Our target is an HTH araC/xylS-type domain-containing protein from Acidobacteriota: MDRRIQIVRSKIESNPAVEFSELAAMVNLSESRLRHLFKKETGTTYKHYLREVRLRRAEVMLRKTFLSVKEIANSVGLNAMSHFVRDFKKVYGVSPTVFRLRNGVARNRGRNKKNGT

Our starting binder is a 66-residue minibinder: MSIEEMSPGERRAFRAFVAELRRLIRELRQELEPYLARAGEDARRAAERYEQALFRQAIRDYMLLQ

Folding the sequences together gives this model.
């Protein structure tokens, strides 16, 4: 995998709210060239990859914190609540709040199991 | 969507969702109760407010998904 794409993915994982123009500048590419290289090297678009990272991060925060759903969405860069709720349900099968009720901190205390949805 | 815009079938599904949601919150409270009993009255009241907030948020999520 191209080193520039490794750097870009690492930056996204540390800060999923990072601007795409910043990523392109960081690896000395135009936005168009970075978008093309990203798709070539990873097999998926930057937009799809970013959404996946944000949702995965939100899932962990729902399980491990007491932050509100809104606070979690904001912290991972998902500021459109209706999109977040729909995308989360598409991937995890239930709304973020129902997911927390089934899998959150209180349900996992003293246990080493996950709910299957 | 608002409750007033629901068909009879949609209202039945909403009532079933609310019943399940109340069951999930009761289960959560039961698992928390030993810890709340040791934490005192202020912690118990805070937990009640949190449960009410979860209930309201789950309803909002449900409406957004319709």
């Amino acid at each position: 995998m191209d080193r520039r794409i490794q750097i870009v993915r690492s930056k996204i994982e540390s800060n999923p709210a990072v601007e795409f123009s910043e990523l392109a500048a960081m690896v000395n590419l135009s936005e168009s060239r970075l978008r093309h290289l990203f798709k070539k090297e990873t097999g998926t678009t930057y937009k799809h990859y970013l959404r996946e990272v944000r949702l995965r991060r939100a899932e962990v925060m729902l399980r491990k914190t007491f932050l509100s759903v809104k606070e979690i969405a904001n912290s991972v860069g998902l500021n459109a609540m209706s999109h977040f709720v729909r995308d989360f349900k598409k991937v995890y099968g239930v709304s973020p709040t129902v997911f927390r009720l089934r899998n959150g901190v209180a349900r996992n205390r003293g246990r080493n199991k996950k709910n299957g949805t | 969507m608002s409750i007033e815009e629901m068909s009879p079938g949609e209202r039945r599904a909403f009532r079933a969702f609310v019943a399940e949601l109340r069951r999930l919150i009761r289960e959560l409270r039961q698992e928390l109760e030993p810890y709340l009993a040791r934490a005192g009255e202020d912690a118990r009241r805070a937990a009640e407010r949190y449960e009410q907030a979860l209930f309201r948020q789950a309803i909002r999520d449900y409406m957004l998904l319709q």

Let's look at the site. The binder's first helix lies along the target's Val98, Leu101 and Ala106, near Arg107 and Arg109. Its second helix runs from the target's Phe66 and Val69, past Ser95 and Thr97, to Ser82, Val85, Arg86 and Lys89. Every structure we discuss is computed rather than measured, as is every outcome, which reflects how a model rates that variant's interface.

## Round 1: Both helices

We begin with Leu28→Val + Tyr35→Ser + Gln57→Thr + Leu65→Trp. On the target, Leu28 touches Ala106, Tyr35 touches Arg109, Gln57 meets Val69 and Thr97, and Leu65 rests against Val85, Arg86 and Lys89.

Predicted binding is far weaker, and we keep the starting design. The model cannot place this variant reliably. Three contacting side chains shrink while another grows, so both lost reach and crowding are plausible.

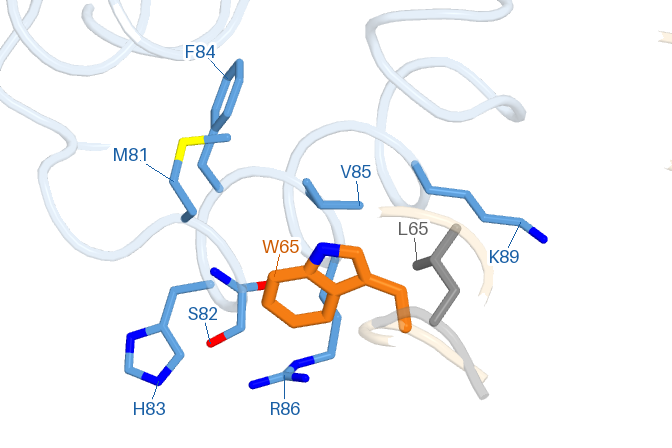
Leu65→Trp is overlaid on the earlier pose near Val85, Arg86 and Lys89, with the old side chain gray, the new one orange and target residues blue. In every panel, a dashed line is a polar contact in that particular model; the discussion ignores those that don't recur across predictions.

## Round 2: Along the first helix

Next comes Phe17→Leu + Leu24→Phe + Leu32→Gln + Tyr35→His. Phe17 sits against the target's Val98, Leu24 grazes Val98, Leu101, Arg102 and Arg107, Leu32 touches Ala106, and Tyr35 touches Arg109.

This set underperforms badly in silico and is dropped. No dependable arrangement emerges. Reshaping so much of one helix face may spoil its fit, though we cannot blame any single mutation.

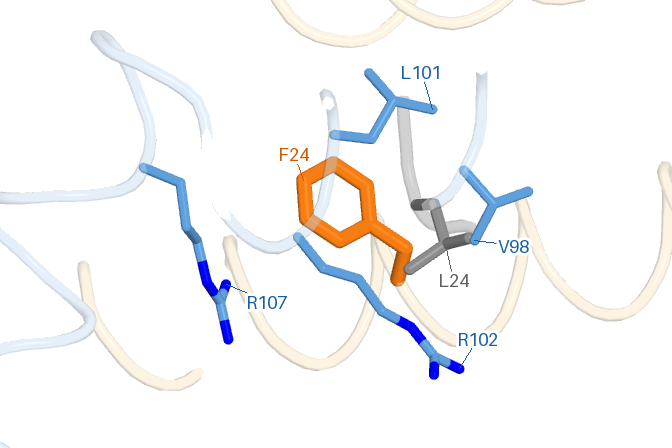
Leu24→Phe is shown with the target's Val98, Leu101, Arg102 and Arg107.

## Round 3: Position 51

Now take Glu51→Tyr, at a second-helix position with no lasting target contact.

The mutation is predicted to be tolerated, without a gain, so the starting design stays. Tyrosine finds no steady partner either. Elsewhere, the binder's Leu28 loses its contact with Ala106, at no evident cost.

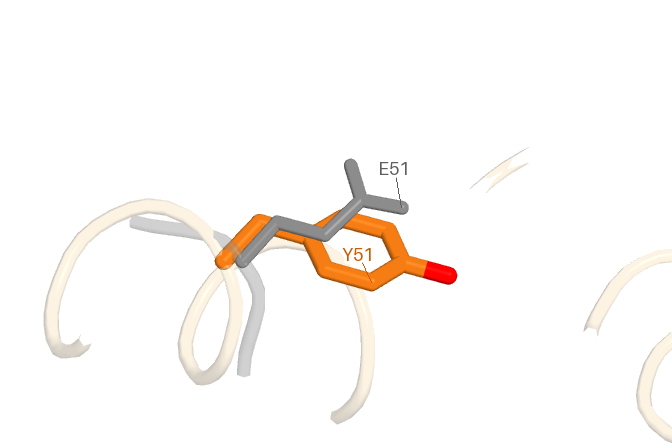
Glu51→Tyr is shown with no target residue close enough to draw.

## Round 4: Position 58

Ala58→Gly removes a methyl group that, in the second helix, rests against the target's Thr97.

This is predicted to be advantageous, and it becomes the best design so far. Glycine only brushes Thr97, and the binder's Glu31 stops packing against Arg107, so the contacts don't explain the gain. Glycine usually destabilizes a helix, but here the extra room may let this one settle more comfortably.

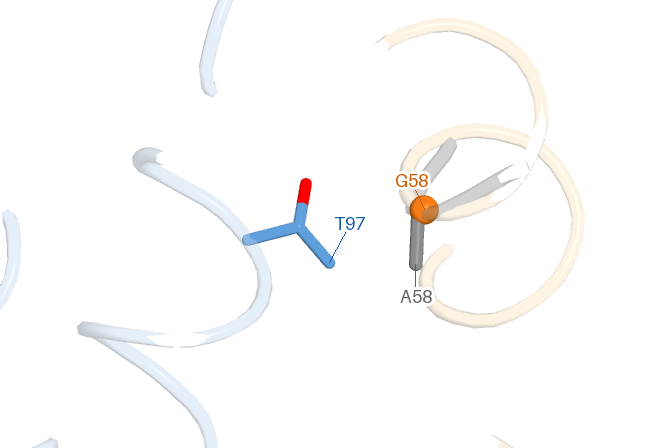
Ala58→Gly is shown beside the target's Thr97.

## Round 5: Around Thr97 and Ser82

On the Gly58 design, we try Leu32→Val + Gly58→Leu + Asp61→Tyr + Leu64→Phe. Leu32 touches the target's Ala106, Gly58 skims Thr97, and Leu64 lies against Met81 and Ser82. Asp61 contacts Val85 and Ser95 and hydrogen-bonds to Thr97, including its backbone.

The combination is expected to hurt severely, and we discard it. Its placement is uncertain. Three larger side chains probably crowd the second helix's contact face, and tyrosine cannot reproduce aspartate's compact hydrogen bonding.

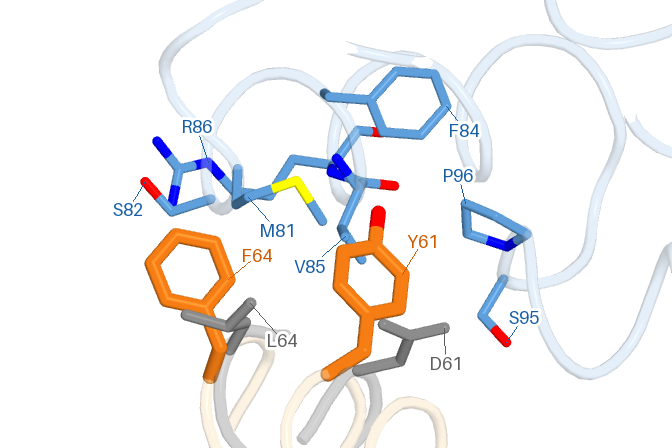
Leu64→Phe + Asp61→Tyr are overlaid on the earlier pose near the target's Met81, Ser82, Val85 and Ser95.

## Round 6: Facing Leu101

Consider Phe17→His + Leu24→Phe + Ile25→Asn + Glu27→Val. In the best design so far, Leu24 and Ile25 both press on the target's Leu101, while Phe17 lightly touches Val98 and Glu27 lightly touches Arg107.

By the score, this variant is far inferior, and we leave it behind. The model settles on no convincing complex. One likely cost is putting polar side chains against the greasy patch formed by Val98 and Leu101.

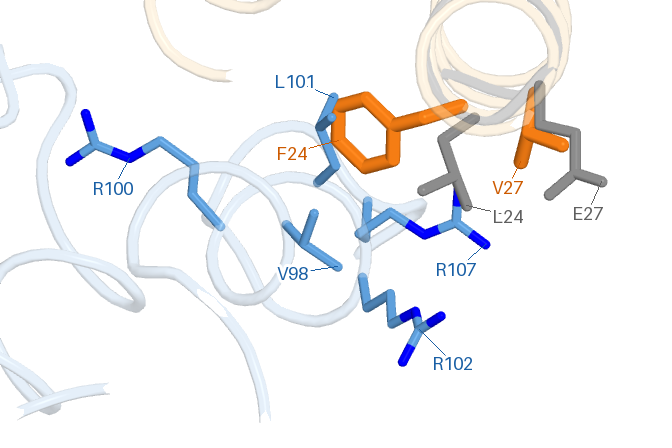
Leu24→Phe + Glu27→Val are overlaid on the earlier pose near the target's Val98, Leu101, Arg102 and Arg107.

## Round 7: Positions 17, 20, 32 and 61

Here we have Phe17→Tyr + Glu20→Asp + Leu32→Asp + Asp61→Trp. Phe17 and Glu20 just reach the target's Val98 and Arg102, respectively. Leu32 touches Ala106, and Asp61 holds its hydrogen bonds to Thr97.

Predicted binding is much weaker, so the Gly58 design stands. There is no trustworthy structure to inspect. As in round 5, an aromatic ring replaces the carboxylate at 61, which makes it a suspect, though neither round isolates it.

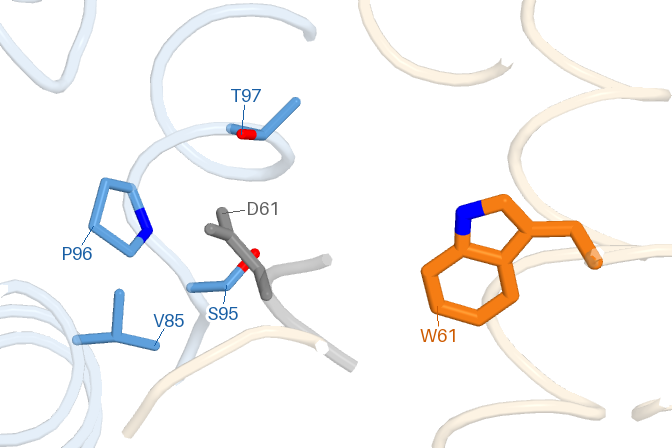
Asp61→Trp is overlaid on the earlier pose near the target's Val85, Ser95, Pro96 and Thr97.

## Round 8: Position 35

Tyr35→Val changes a first-helix residue that originally touched the target's Arg109 but has no steady contact in the Gly58 design.

In silico, it performs about the same, and we keep tyrosine. Valine also makes no lasting contact, suggesting that the interface does not need a ring here.

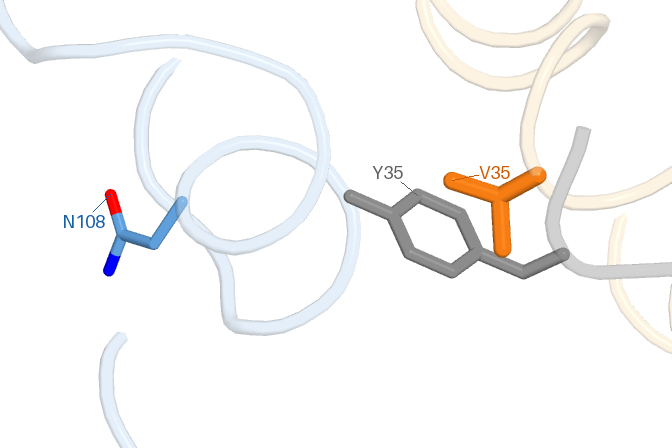
Tyr35→Val is shown near the target's Asn108.

## Round 9: Positions 11, 28, 32 and 61

Now try Arg11→Glu + Leu28→Arg + Leu32→Asn + Asp61→Glu. Arg11 has no steady partner. Leu28 rests on the target's Ala106 and Arg107, Leu32 on Ala106, and Asp61 contacts Val85 and Ser95 while hydrogen-bonding to Thr97.

This variant outperforms the Gly58 design by a wide margin in silico. All four mutations carry forward into the best design so far.

Arg28 hydrogen-bonds to the backbone of the target's Arg100, Leu101 and Gly104, and lies against Gly104 and Ala106. Backbone carbonyls near the end of a helix often lack partners, and arginine can donate to several at once. That could explain why a positive residue suits this arginine-rich surface.

Glu61, a carbon longer than aspartate, keeps the Thr97 hydrogen bonds, adds one to Ser95, and now packs against Pro96 and Thr97 too. It sits at the start of a target helix, where free backbone NH groups welcome a negative charge. Asn32 only grazes Ala106 and Arg109, and Glu11 makes no steady contact. Arg28 and Glu61 look like the main contributors, but neither is tested alone.

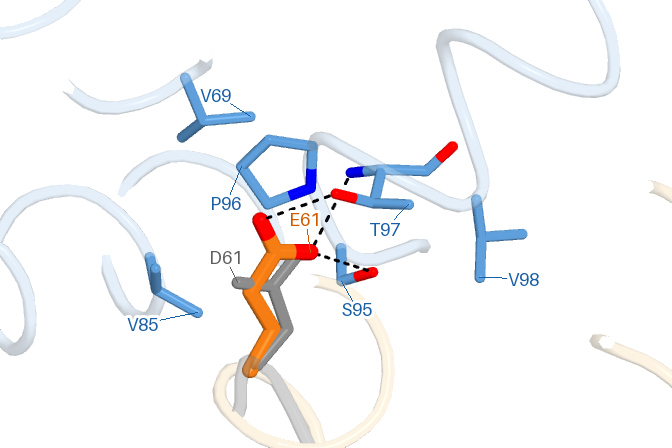
Asp61→Glu is shown with the target's Val85, Ser95, Pro96 and Thr97.

## Round 10: Around Arg102 and Phe66

From this new design we make Glu20→Asp + Leu21→Phe + Ile25→Leu + Tyr50→Ser. Glu20 now forms a salt bridge with the target's Arg102. Leu21 brushes Leu101, Ile25 packs against it, and Tyr50 leans on Phe66.

The set is predicted to be damaging and is not kept. Phe21 gains contacts with Thr97, Val98 and Leu101, and Leu25 still meets Leu101. However, the shorter Asp20 loses the salt bridge, and Ser50 loses Phe66. Those losses plausibly outweigh the added packing.

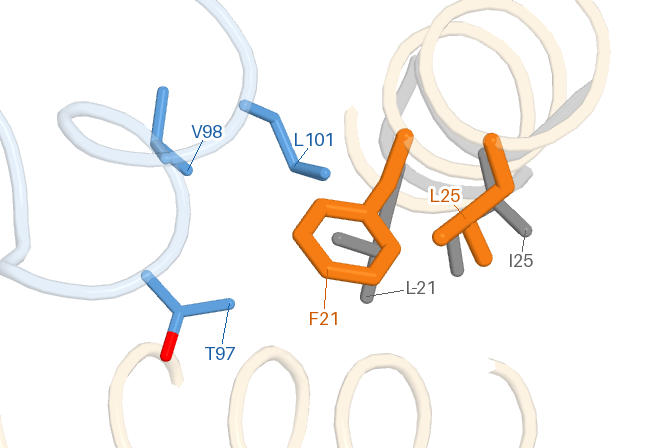
Leu21→Phe + Ile25→Leu are shown with the target's Thr97, Val98 and Leu101.

## Round 11: Position 24

Leu24→Tyr replaces a first-helix side chain nestled against the target's Leu101 and Arg102.

It is expected to hurt, so leucine stays. Yet tyrosine keeps both contacts, reaches Val98 and hydrogen-bonds to Arg102. The contacts don't account for the decline. Perhaps a rigid ring fits poorly here, which would be consistent with the two Phe24 variants. More contacts need not mean stronger predicted binding.

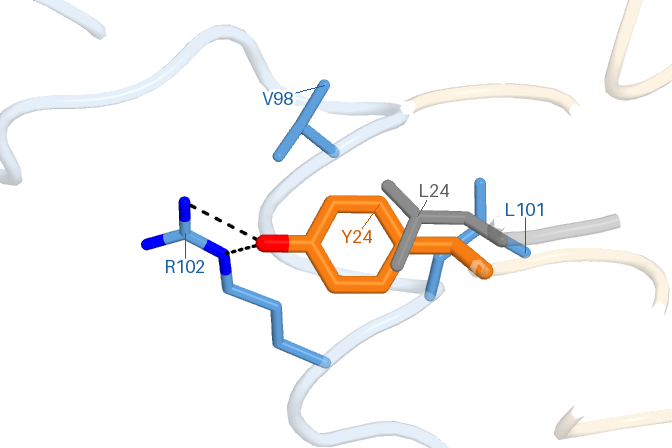
Leu24→Tyr is shown with the target's Val98, Leu101 and Arg102.

## Round 12: Positions 32, 54, 61 and 64

Next is Asn32→Leu + Leu54→Val + Glu61→Asp + Leu64→Gln. Asn32 skims the target's Ala106 and Arg109, and Leu54 skims Thr97, Arg100 and Leu101. Glu61 hydrogen-bonds to Ser95 and Thr97. Leu64 packs against Met81 and Ser82, with its backbone hydrogen-bonded to Arg86.

The variant is greatly inferior by the score, and we reject it. The model gives no reliable placement. Leu32 and Asp61 both belong to earlier, well-placed designs, so suspicion falls on the smaller Val54, the polar Gln64, or the combination.

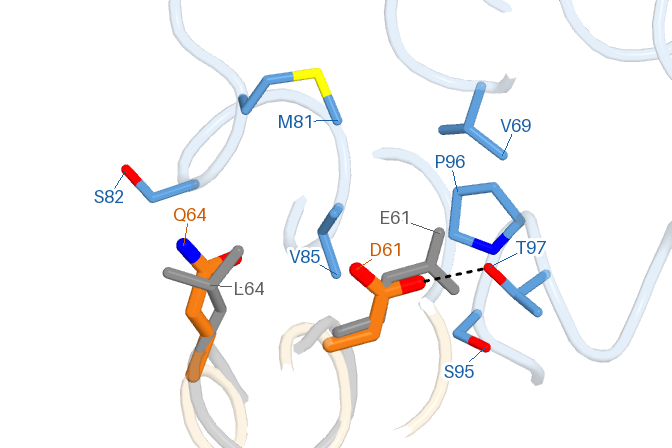
Glu61→Asp + Leu64→Gln are shown with the target's Met81, Ser82, Val85, Ser95 and Thr97.

## Round 13: Positions 28, 60, 61 and 64

Take Arg28→Ala + Arg60→Lys + Glu61→Ala + Leu64→Phe. Arg28 bonds to the target's backbone around Leu101, Arg60 has no steady partner, Glu61 engages Ser95 and Thr97, and Leu64 meets Met81, Ser82 and Arg86.

Together these are predicted to be highly damaging, and none is retained. The binder's position becomes uncertain. Alanine side chains cannot hydrogen-bond, so both polar anchors go at once, a likely cause.

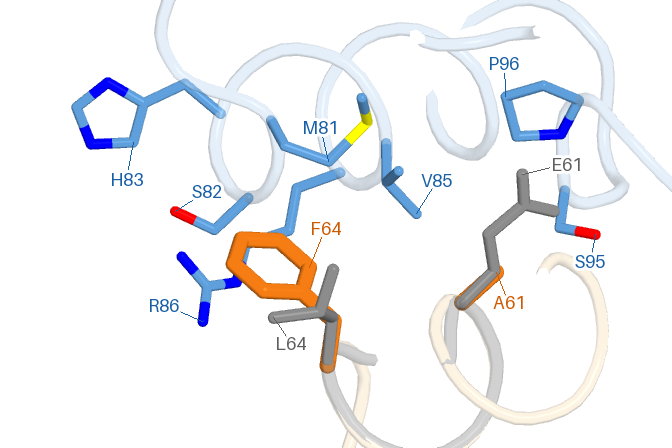
Glu61→Ala + Leu64→Phe are overlaid on the earlier pose near the target's Met81, Ser82, Val85 and Ser95.

## Round 14: Position 64

Leu64→Met alters the second-helix residue that packs against the target's Met81 and Ser82 and bonds through its backbone to Arg86.

Predicted binding is essentially unchanged, and we stay with leucine. Methionine preserves those interactions and also reaches Val85. A flexible, nonpolar chain of similar size seems to do the same job.

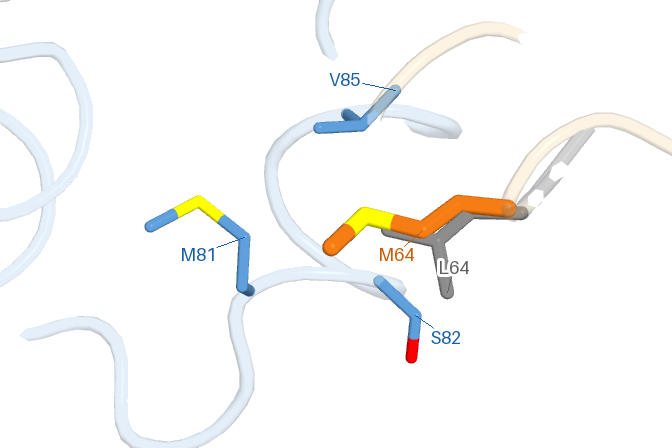
Leu64→Met is shown with the target's Met81, Ser82 and Val85.

## Round 15: Position 53

Ala53→Ser adds a hydroxyl at a second-helix position that makes no steady target contact.

It is predicted to be tolerated but brings no advantage, so alanine remains. Serine stays unengaged as well. The binder's Arg28 loses its packing on Ala106, which suggests that this contact is dispensable.

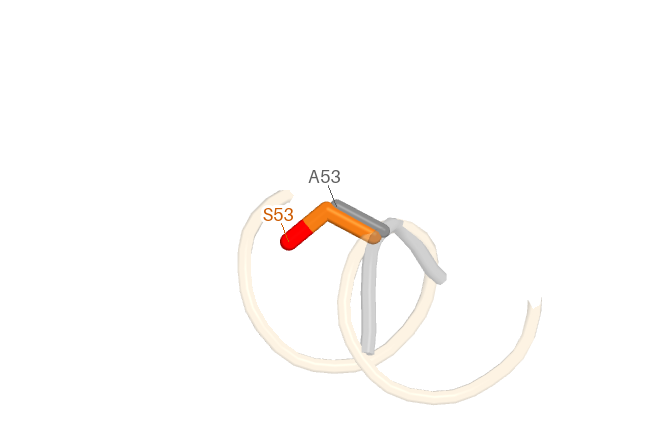
Ala53→Ser is shown with no target residue near enough to draw.

## Round 16: Positions 28, 32, 57 and 61

Now consider Arg28→Glu + Asn32→Ile + Gln57→Glu + Glu61→Gln. Arg28 bonds to the backbone of the target's Arg100, Leu101 and Gly104, Asn32 grazes Ala106 and Arg109, Gln57 touches Val69, and Glu61 bonds to Ser95 and Thr97.

This variant underperforms sharply in silico and is set aside. No credible complex forms in the model. Glu28 cannot donate hydrogen bonds to backbone carbonyls, and Gln61 lacks the negative charge, so both anchors are probably compromised.

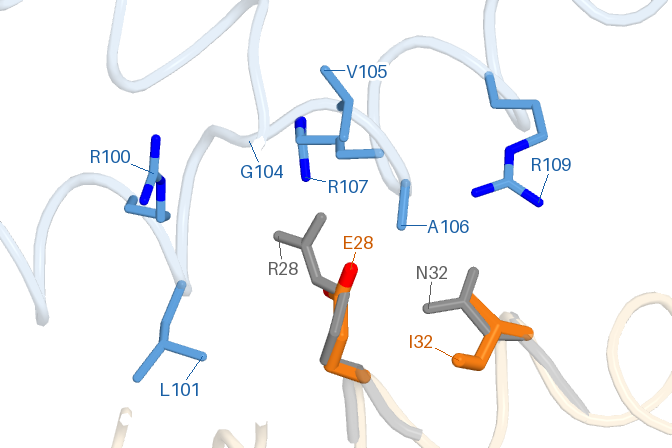
Arg28→Glu + Asn32→Ile are overlaid on the earlier pose near the target's Arg100, Leu101, Gly104, Ala106 and Arg109.

## What this target wants

The best design overall comes from round 9 and carries Arg11→Glu + Leu28→Arg + Leu32→Asn + Ala58→Gly + Asp61→Glu: MSIEEMSPGEERAFRAFVAELRRLIRERRQENEPYLARAGEDARRAAERYEQALFRQGIREYMLLQ

Its predicted binding is far stronger than the starting design's, and the model is confident in its interface.

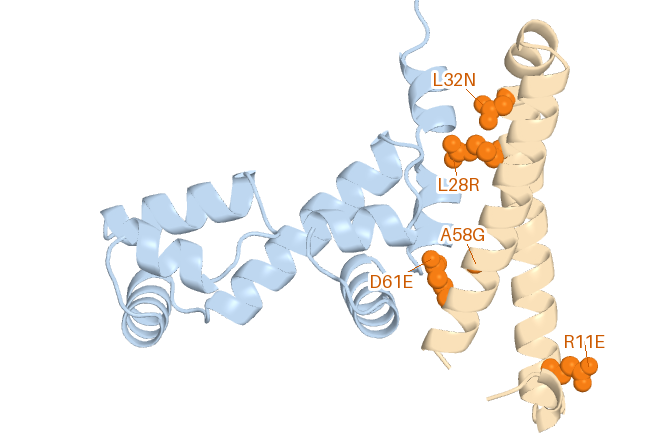
The final complex is shown with the target pale blue, the binder pale orange, and side chains that differ from the start as orange spheres.

The predictions favor two polar anchors on the binder: arginine at 28, donating hydrogen bonds to the target's backbone at Arg100, Leu101 and Gly104, and glutamate at 61, accepting them from Ser95 and Thr97. Nearby, glycine is preferred over alanine at 58.

Around these, the favored design keeps nonpolar packing: Phe17 on the target's Val98, Leu24 and Ile25 on Leu101, leucine or methionine at 64 on Met81 and Ser82, and Leu65 on Val85, Arg86 and Lys89. Glu20 reaches Arg102, Tyr50 covers Phe66, and Gln57 meets Val69. The single mutations at 35, 51 and 53 make little predicted difference.

The predictions argue against tyrosine at 24. Less directly, since these changes come only in groups, they discourage aromatic rings at 61 and 64, polar replacements facing Val98 and Leu101, and stripping the two anchors of their charge and hydrogen bonds.